A minibinder against a Pseudomonadota NAD-dependent epimerase/dehydratase family protein

The starting design was a 67-residue minibinder that lay with its second and third helices against the target, an NAD-dependent epimerase/dehydratase family protein from Pseudomonadota.

Starting design: SVKEELEELLKLLADHAKKHGGSPSSITFFILMVVAIIVAYIEDDNEDEIKDMIEDLKEEIRKYSKR

Target: MSLTVAITGATGFIGRRILQALLARGIAVRALTRRSVASLDAVTWVRGSLEDEASLARLVSGASAVIHCAGQVRGRSRVVFQRCNVEGTRRLVQAAKAAGCERFLLFSSLAARYPHLSWYAESKFDAEVAALQAAADMPISIFRPTAVYGPGDSELQPVLSALLRGWLPRLGHADARLSFLHVEDLVQATLRWLDVEAIHAVRYEINDGAKDGYGWKQLAAMGALIRGGPVRLIGVPTALLLQLSRLNLAWHRLAGGEPMLTPSKVNELIHPDWSSSNRLISKDLGWYPAIELEHALRERLF

Backbone model:
Amino acid sequence: MSLTVAITGATGFIGRRILQALLARGIAVRALTRRSVASLDAVTWVRGSLEDEASLARLVSGASAVIHCAGQVRGRSRVVFQRCNVEGTRRLVQAAKAAGCERFLLFSSLAARYPHLSWYAESKFDAEVAALQAAADMPISIFRPTAVYGPGDSELQPVLSALLRGWLPRLGHADARLSFLHVEDLVQATLRWLDVEAIHAVRYEINDGAKDGYGWKQLAAMGALIRGGPVRLIGVPTALLLQLSRLNLAWHRLAGGEPMLTPSKVNELIHPDWSSSNRLISKDLGWYPAIELEHALRERLF
Amino acid sequence: SVKEELEELLKLLADHAKKHGGSPSSITFFILMVVAIIVAYIEDDNEDEIKDMIEDLKEEIRKYSKR
Repeated sequence: MSLTVAITGATGFIGRRILQALLARGIAVRALTRRSVASLDAVTWVRGSLEDEASLARLVSGASAVIHCAGQVRGRSRVVFQRCNVEGTRRLVQAAKAAGCERFLLFSSLAARYPHLSWYAESKFDAEVAALQAAADMPISIFRPTAVYGPGDSELQPVLSALLRGWLPRLGHADARLSFLHVEDLVQATLRWLDVEAIHAVRYEINDGAKDGYGWKQLAAMGALIRGGPVRLIGVPTALLLQLSRLNLAWHRLAGGEPMLTPSKVNELIHPDWSSSNRLISKDLGWYPAIELEHALRERLF
Repeated sequence: SVKEELEELLKLLADHAKKHGGSPSSITFFILMVVAIIVAYIEDDNEDEIKDMIEDLKEEIRKYSKR
């Protein structure tokens, strides 16, 4: 019997790379989309949404495994995040369980470690709780990756490009610890999860192997070494960042739309410690990172 | 002048935001980088360095406006 995988978020940065890797292994894929997408022989595109229970049932029908990458990352209110991330996840897990899927992977975030920091962090944590409750005896795992980057990323690319051109904005505490993860390493972790026999109900933190994360001065020094010239580290005052975020939120509430930059998001950006441990994922999946940030910068893998 | 270059950058960012319906995923970091350029200019009025930073950011905005 051939393996069939159901995936959400397949048109996003991470999900698209996972889809490509699944297809390269000859795996049949069922992928959720809100709109028409070009047909591929091994991909069945299921038109629907996380709010459409009938579409979720069609998505997971006949699938052995479900990989849930879809999520809301922008929003002007807590409700926006809760509706998509928490209730959407609950519905998908329920559909997978009803269809008899053998395993479920939830893409969360390291932000879920601190649910009080932001609406996003709260929603990712609440989604983990909802997924574990709804899964009951269906095997499920949770990935909590750090800041993911790589070719096709539009969020970290400008910052990494600026670093190699000689400047780096510093947010929050000068002593902050940051973590990064190359998207290809995350894809490999996902493939390992599909291959292992035993699925554990574990929240797996995932980073690029850097012990204790990265500091701001360490990043600047790394850039300086690689580019062969000085890197200017520019401290952005937290108070200014907060004021801009308040104005941006107020503007979007007046004009409509779902902002990325909010006081809630600023709390994530300025948090002093995003270090994490690969110990559990290495133990359970036999996975180890292959691409540390310095390697990616030297080889332009972003 | 730095003022003129910054005005052009802000116009380019505004056009990018308008084109993408106020929801592009990279807008937050572009705003942060504009703020960093302004802070750098206040700290050290090295016009050549500041103009280079502005041009760097213009290039990135143009790159993502085409996606």

On binder helix 2, F29, L32, M33, A36 and their neighbours covered a largely nonpolar target surface that included V159, W167, P169, I234 and L241. The binder's E43 and E49 paired with target R232, and its D56 and E59 with target R165. The loop before helix 2 met target R74, S154 and E155.

All structures and changes in binding were predicted, not measured. Each mutant was made from the baseline, the best design so far, and only improvements were carried forward.

1. The mutant with A to L at position 36 was predicted to lose much of its affinity for the target. In the baseline, this helix 2 alanine rested against target P169, whereas the mutant could not be placed reliably. Leucine was probably too large for a space that suited a methyl group.

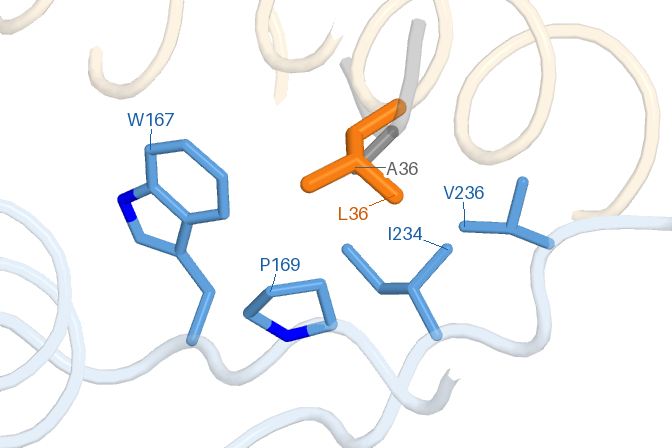
A to L at position 36, with the old side chain in gray, the new one in orange, and target W167, P169, I234 and V236 in blue. The close-ups each come from a single predicted structure, whose polar contacts are dashed; the text counts only contacts that most of the models share.

2. After I to T at position 31, predicted engagement with the target remained steady. The helix 2 isoleucine had only grazed target L261, and the smaller, polar threonine made no lasting contact, so there was apparently little to lose. Binder S23 also lost its backbone hydrogen bond to target R74.

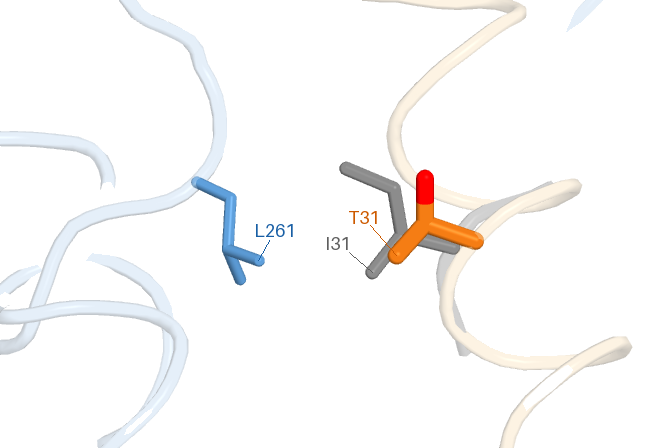
I to T at position 31, beside target L261.

3. As a result of E to N at position 43, predicted affinity was lost. The helix 2 glutamate had formed a salt bridge with target R232, while asparagine, shorter and uncharged, found no stable partner. Losing the charge pair was the likely cost, and E43 stayed.

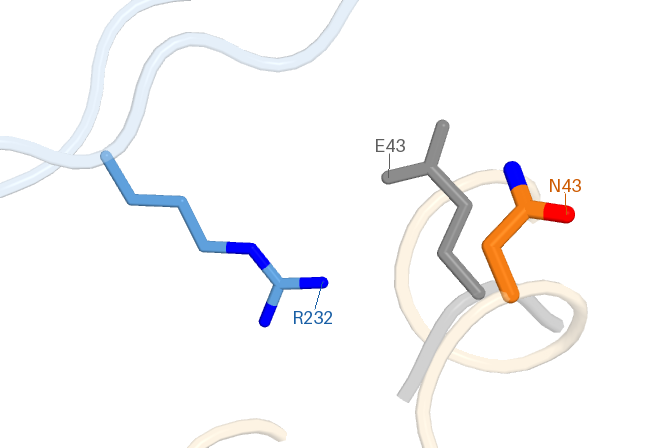
E to N at position 43, beside target R232.

4. The mutant with I to W at position 31 was predicted to match the baseline as a binder. Despite its size, tryptophan replaced the marginal contact with target L261 with nothing steady. Together with the threonine result, this suggested that the position lay at the fringe of the interface.

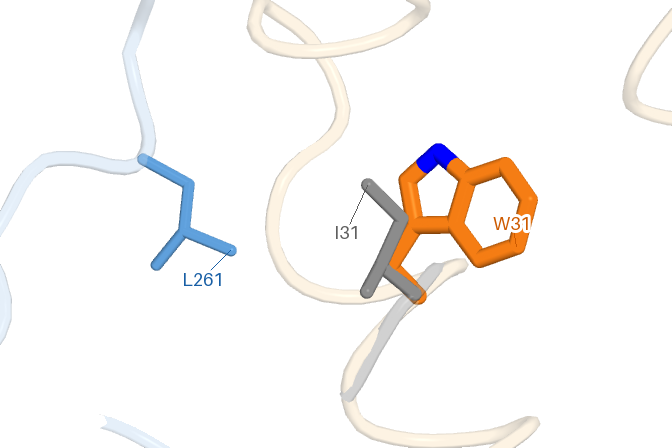
I to W at position 31, with target L261.

5. Changing S to G at position 23 spared the computed affinity. This loop residue hydrogen-bonded to target R74 through the backbone, and glycine kept that bond, which may explain why the side chain was dispensable. Binder L32 gained a contact with target L171, but the baseline stood.

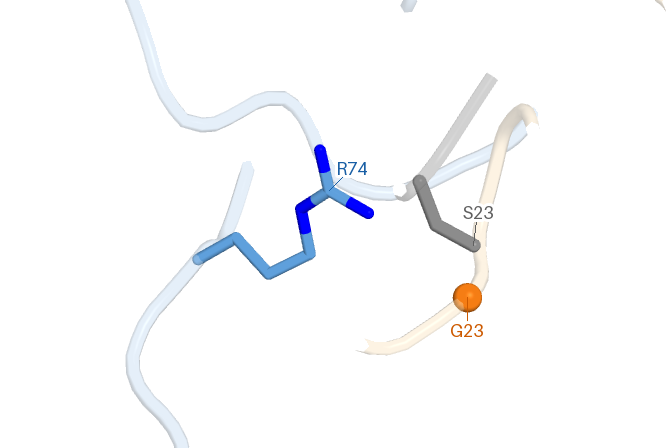
S to G at position 23 near target R74, with the old binder laid onto the new pose.

6. With D to L at position 56, modelled binding came out weaker than for the baseline. The helix 3 aspartate had made a salt bridge with target R165 and a hydrogen bond to target W167. Leucine lay against both and against target A162, but nonpolar contact apparently did not repay the lost polar bonds. In the binder's loop, S23 traded its bond to target R74 for one to target H252, and S26 left target S154.

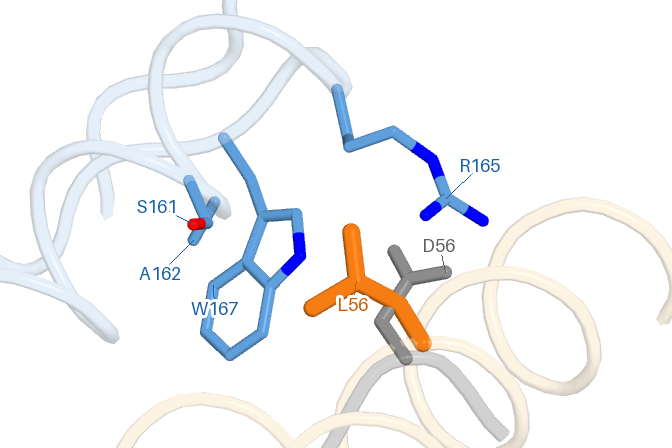
D to L at position 56, among target S161, A162, R165 and W167.

7. The mutant with A to M at position 36 was expected to lose a great deal of affinity. Where alanine had fitted against target P169, methionine gave no trustworthy model of the complex. It is unbranched and more flexible than leucine, so bulk seemed a likelier problem than shape.

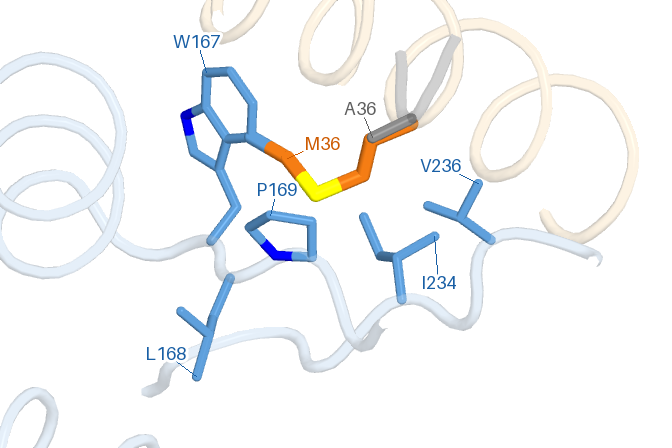
A to M at position 36, with target W167, L168, P169, I234 and V236.

8. After M to I at position 53, predicted engagement faded sharply. The helix 3 methionine had leaned on target W167, and the mutant had no dependable placement. Isoleucine is also hydrophobic, but it is shorter and branches near the backbone, so it may have been unable to settle against the indole ring.

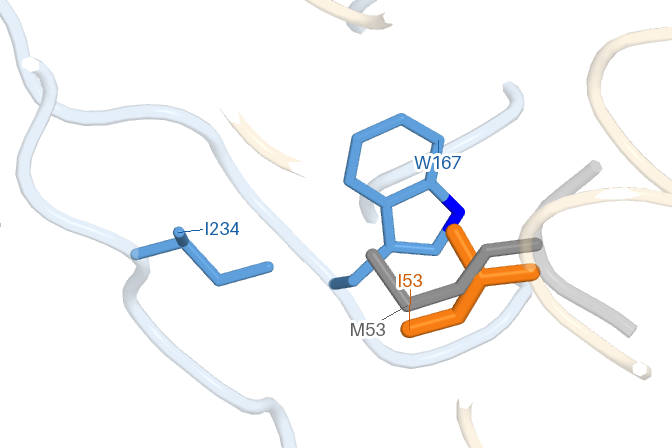
M to I at position 53, with target W167 and I234.

9. As a result of E to Q at position 60, computed affinity was neither gained nor lost. Like glutamate, glutamine at this helix 3 site touched target P158 and hydrogen-bonded to target S161. The negative charge therefore seemed unnecessary, though with no gain the edit was left behind.

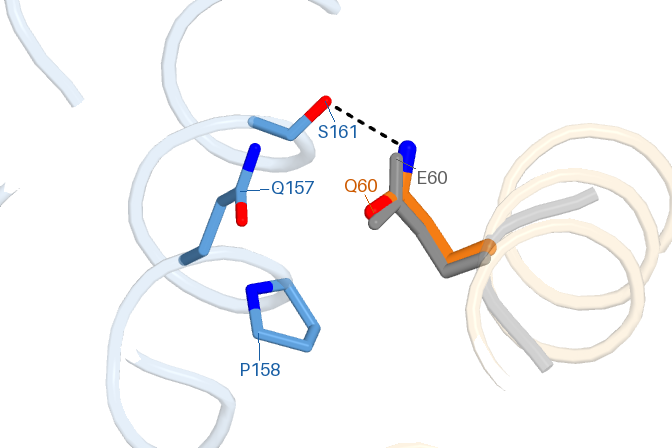
E to Q at position 60, with target Q157, P158 and S161.

10. Against the mutant with M to Q at position 53, the baseline was predicted to be much the better binder. Methionine's contact with target W167 gave way to an uncertain complex. Glutamine has similar length but a polar tip, so both edits here suggested a need for reach and nonpolar character together.

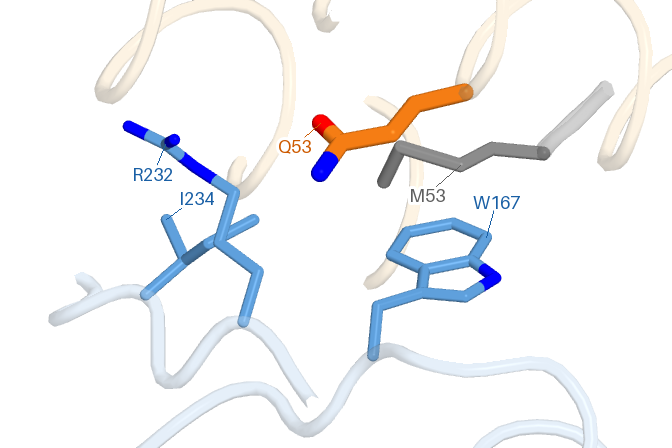
M to Q at position 53, with target W167, R232 and I234.

11. Changing G to S at position 22 left predicted affinity intact. The loop glycine had only brushed target E258, and serine made no persistent contact, as would be expected of a peripheral site. Binder F29 picked up target L269 without evident benefit.

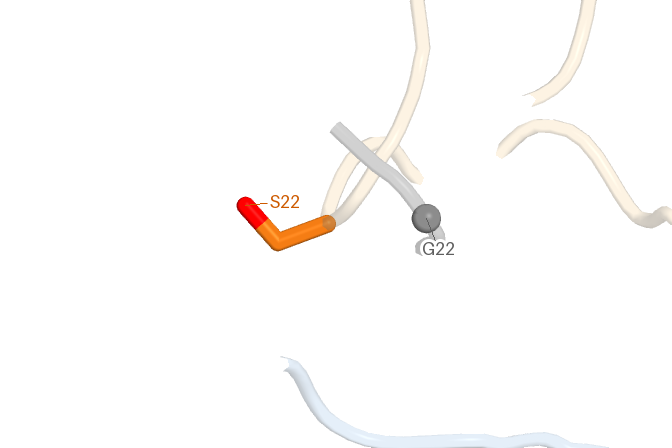
G to S at position 22, with the old binder laid onto the new pose and no target residue close enough to draw.

12. With A to N at position 36, computed binding came out far weaker than for the baseline. No convincing arrangement replaced the one with alanine against target P169. A polar side chain had now fared like the two nonpolar ones, and all three were larger than alanine, which pointed to crowding.

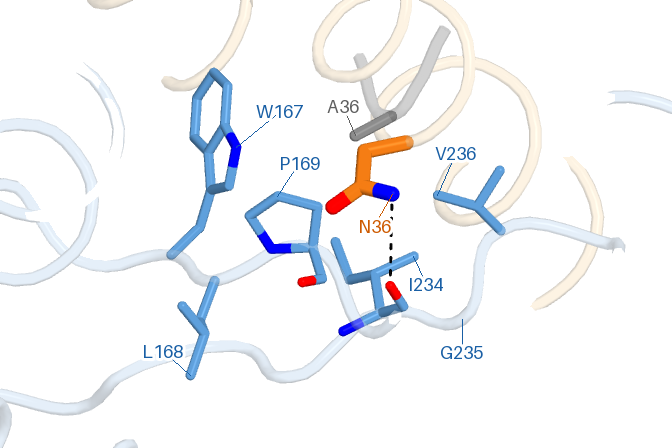
A to N at position 36, with target residues including W167, P169, I234 and V236.

13. The mutant with D to Y at position 56 was predicted to keep the baseline's affinity. Tyrosine lay against target R165 without aspartate's salt bridge or hydrogen bond, and the binder shifted. Its F29 exchanged target E155 for P158 and A162, and its L32 reached target L171, while its S26 and T28 lost target S154 and M260, respectively. The ring's contact with arginine, or the new seating, may have compensated as leucine had not. D56 was retained.

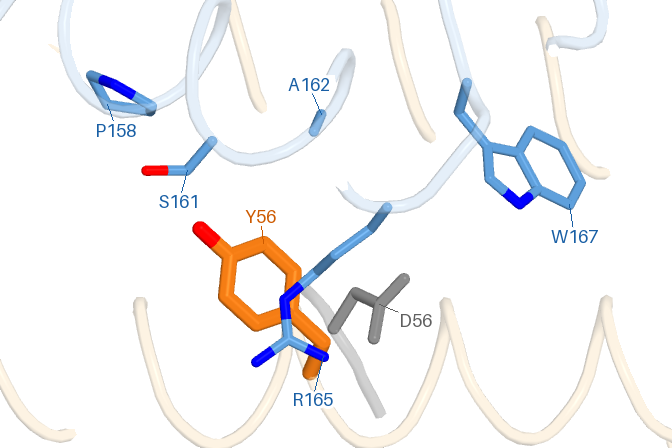
D to Y at position 56, with target P158, S161, A162, R165 and W167.

14. After E to T at position 43, modelled engagement faded. Threonine, like asparagine, gave up the salt bridge to target R232 and made no steady contact. Binder D44 took up a bridge to that arginine, but binder S26 and A36 lost their packing, and the bond to target R74 passed from binder S23 to S25. The rearrangement apparently could not replace E43.

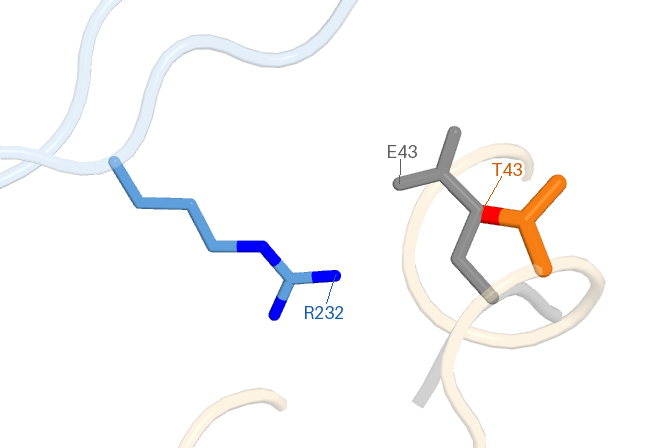
E to T at position 43, beside target R232.

15. Changing S to P at position 26 greatly boosted predicted affinity. Serine, in the loop before helix 2, had touched only target S154, whereas proline also met E155 and P158. Its ring offered nonpolar surface and may have stiffened the entry to the helix. Binder L32 gained target L171, and binder V35 moved from target L244 to V236, while binder T28 and Y64 lost target M260 and S154, respectively. This mutant became the baseline.

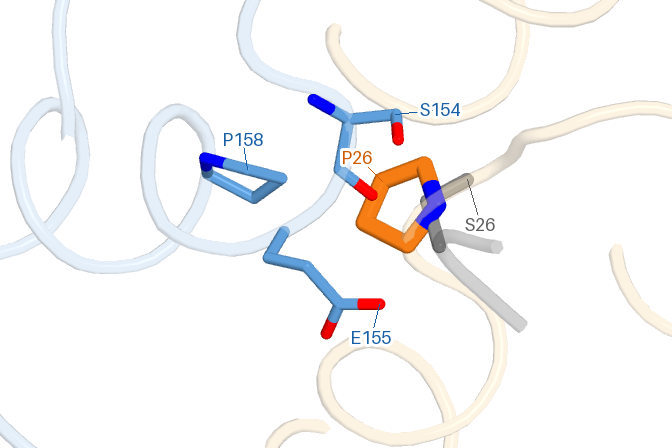
S to P at position 26, with target S154, E155 and P158.

16. With L to I at position 32 added, the new baseline was predicted to be outperformed. The helix 2 leucine had contacted target L171 and L241; isoleucine kept both and added target P169. Branching nearer the backbone probably suited this nonpolar patch better. Binder T28 also regained the starting design's hydrogen bond to the backbone of target L261. The edit was kept.

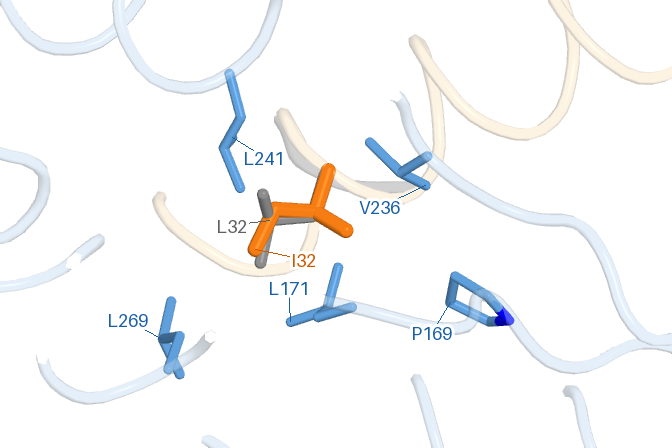
L to I at position 32, with target P169, L171, V236, L241 and L269.

The best design carried S to P at position 26 and L to I at position 32. It had a confidently modelled interface and was predicted to bind far better than the start.

Final design: SVKEELEELLKLLADHAKKHGGSPSPITFFIIMVVAIIVAYIEDDNEDEIKDMIEDLKEEIRKYSKR

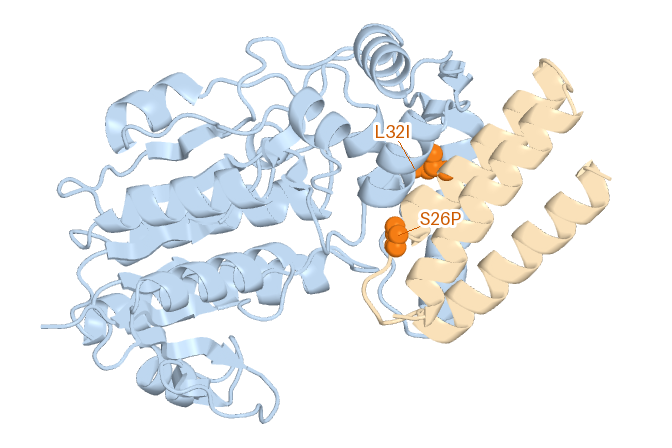
The whole final complex, with the target in pale blue, the binder in pale orange and the side chains that differ from the start as orange spheres.

Overall, the predictions favored a closely fitted nonpolar core flanked by acidic residues. On the binder, that meant proline at 26 against target S154, E155 and P158, isoleucine at 32 against target P169, L171 and L241, a small alanine at 36, and methionine at 53 against target W167. Binder F29, M33, V35, I37 and V39 also lined the core but were never varied.

At the edges, the predictions favored glutamate at binder position 43 for target R232, and aspartate or tyrosine at 56 for target R165. Binder positions 22, 23, 31 and 60 tolerated the edits tried without gain. The edits to avoid were short neutral residues at 43, leucine at 56 and, above all, larger side chains at 36 or branched or polar replacements at 53.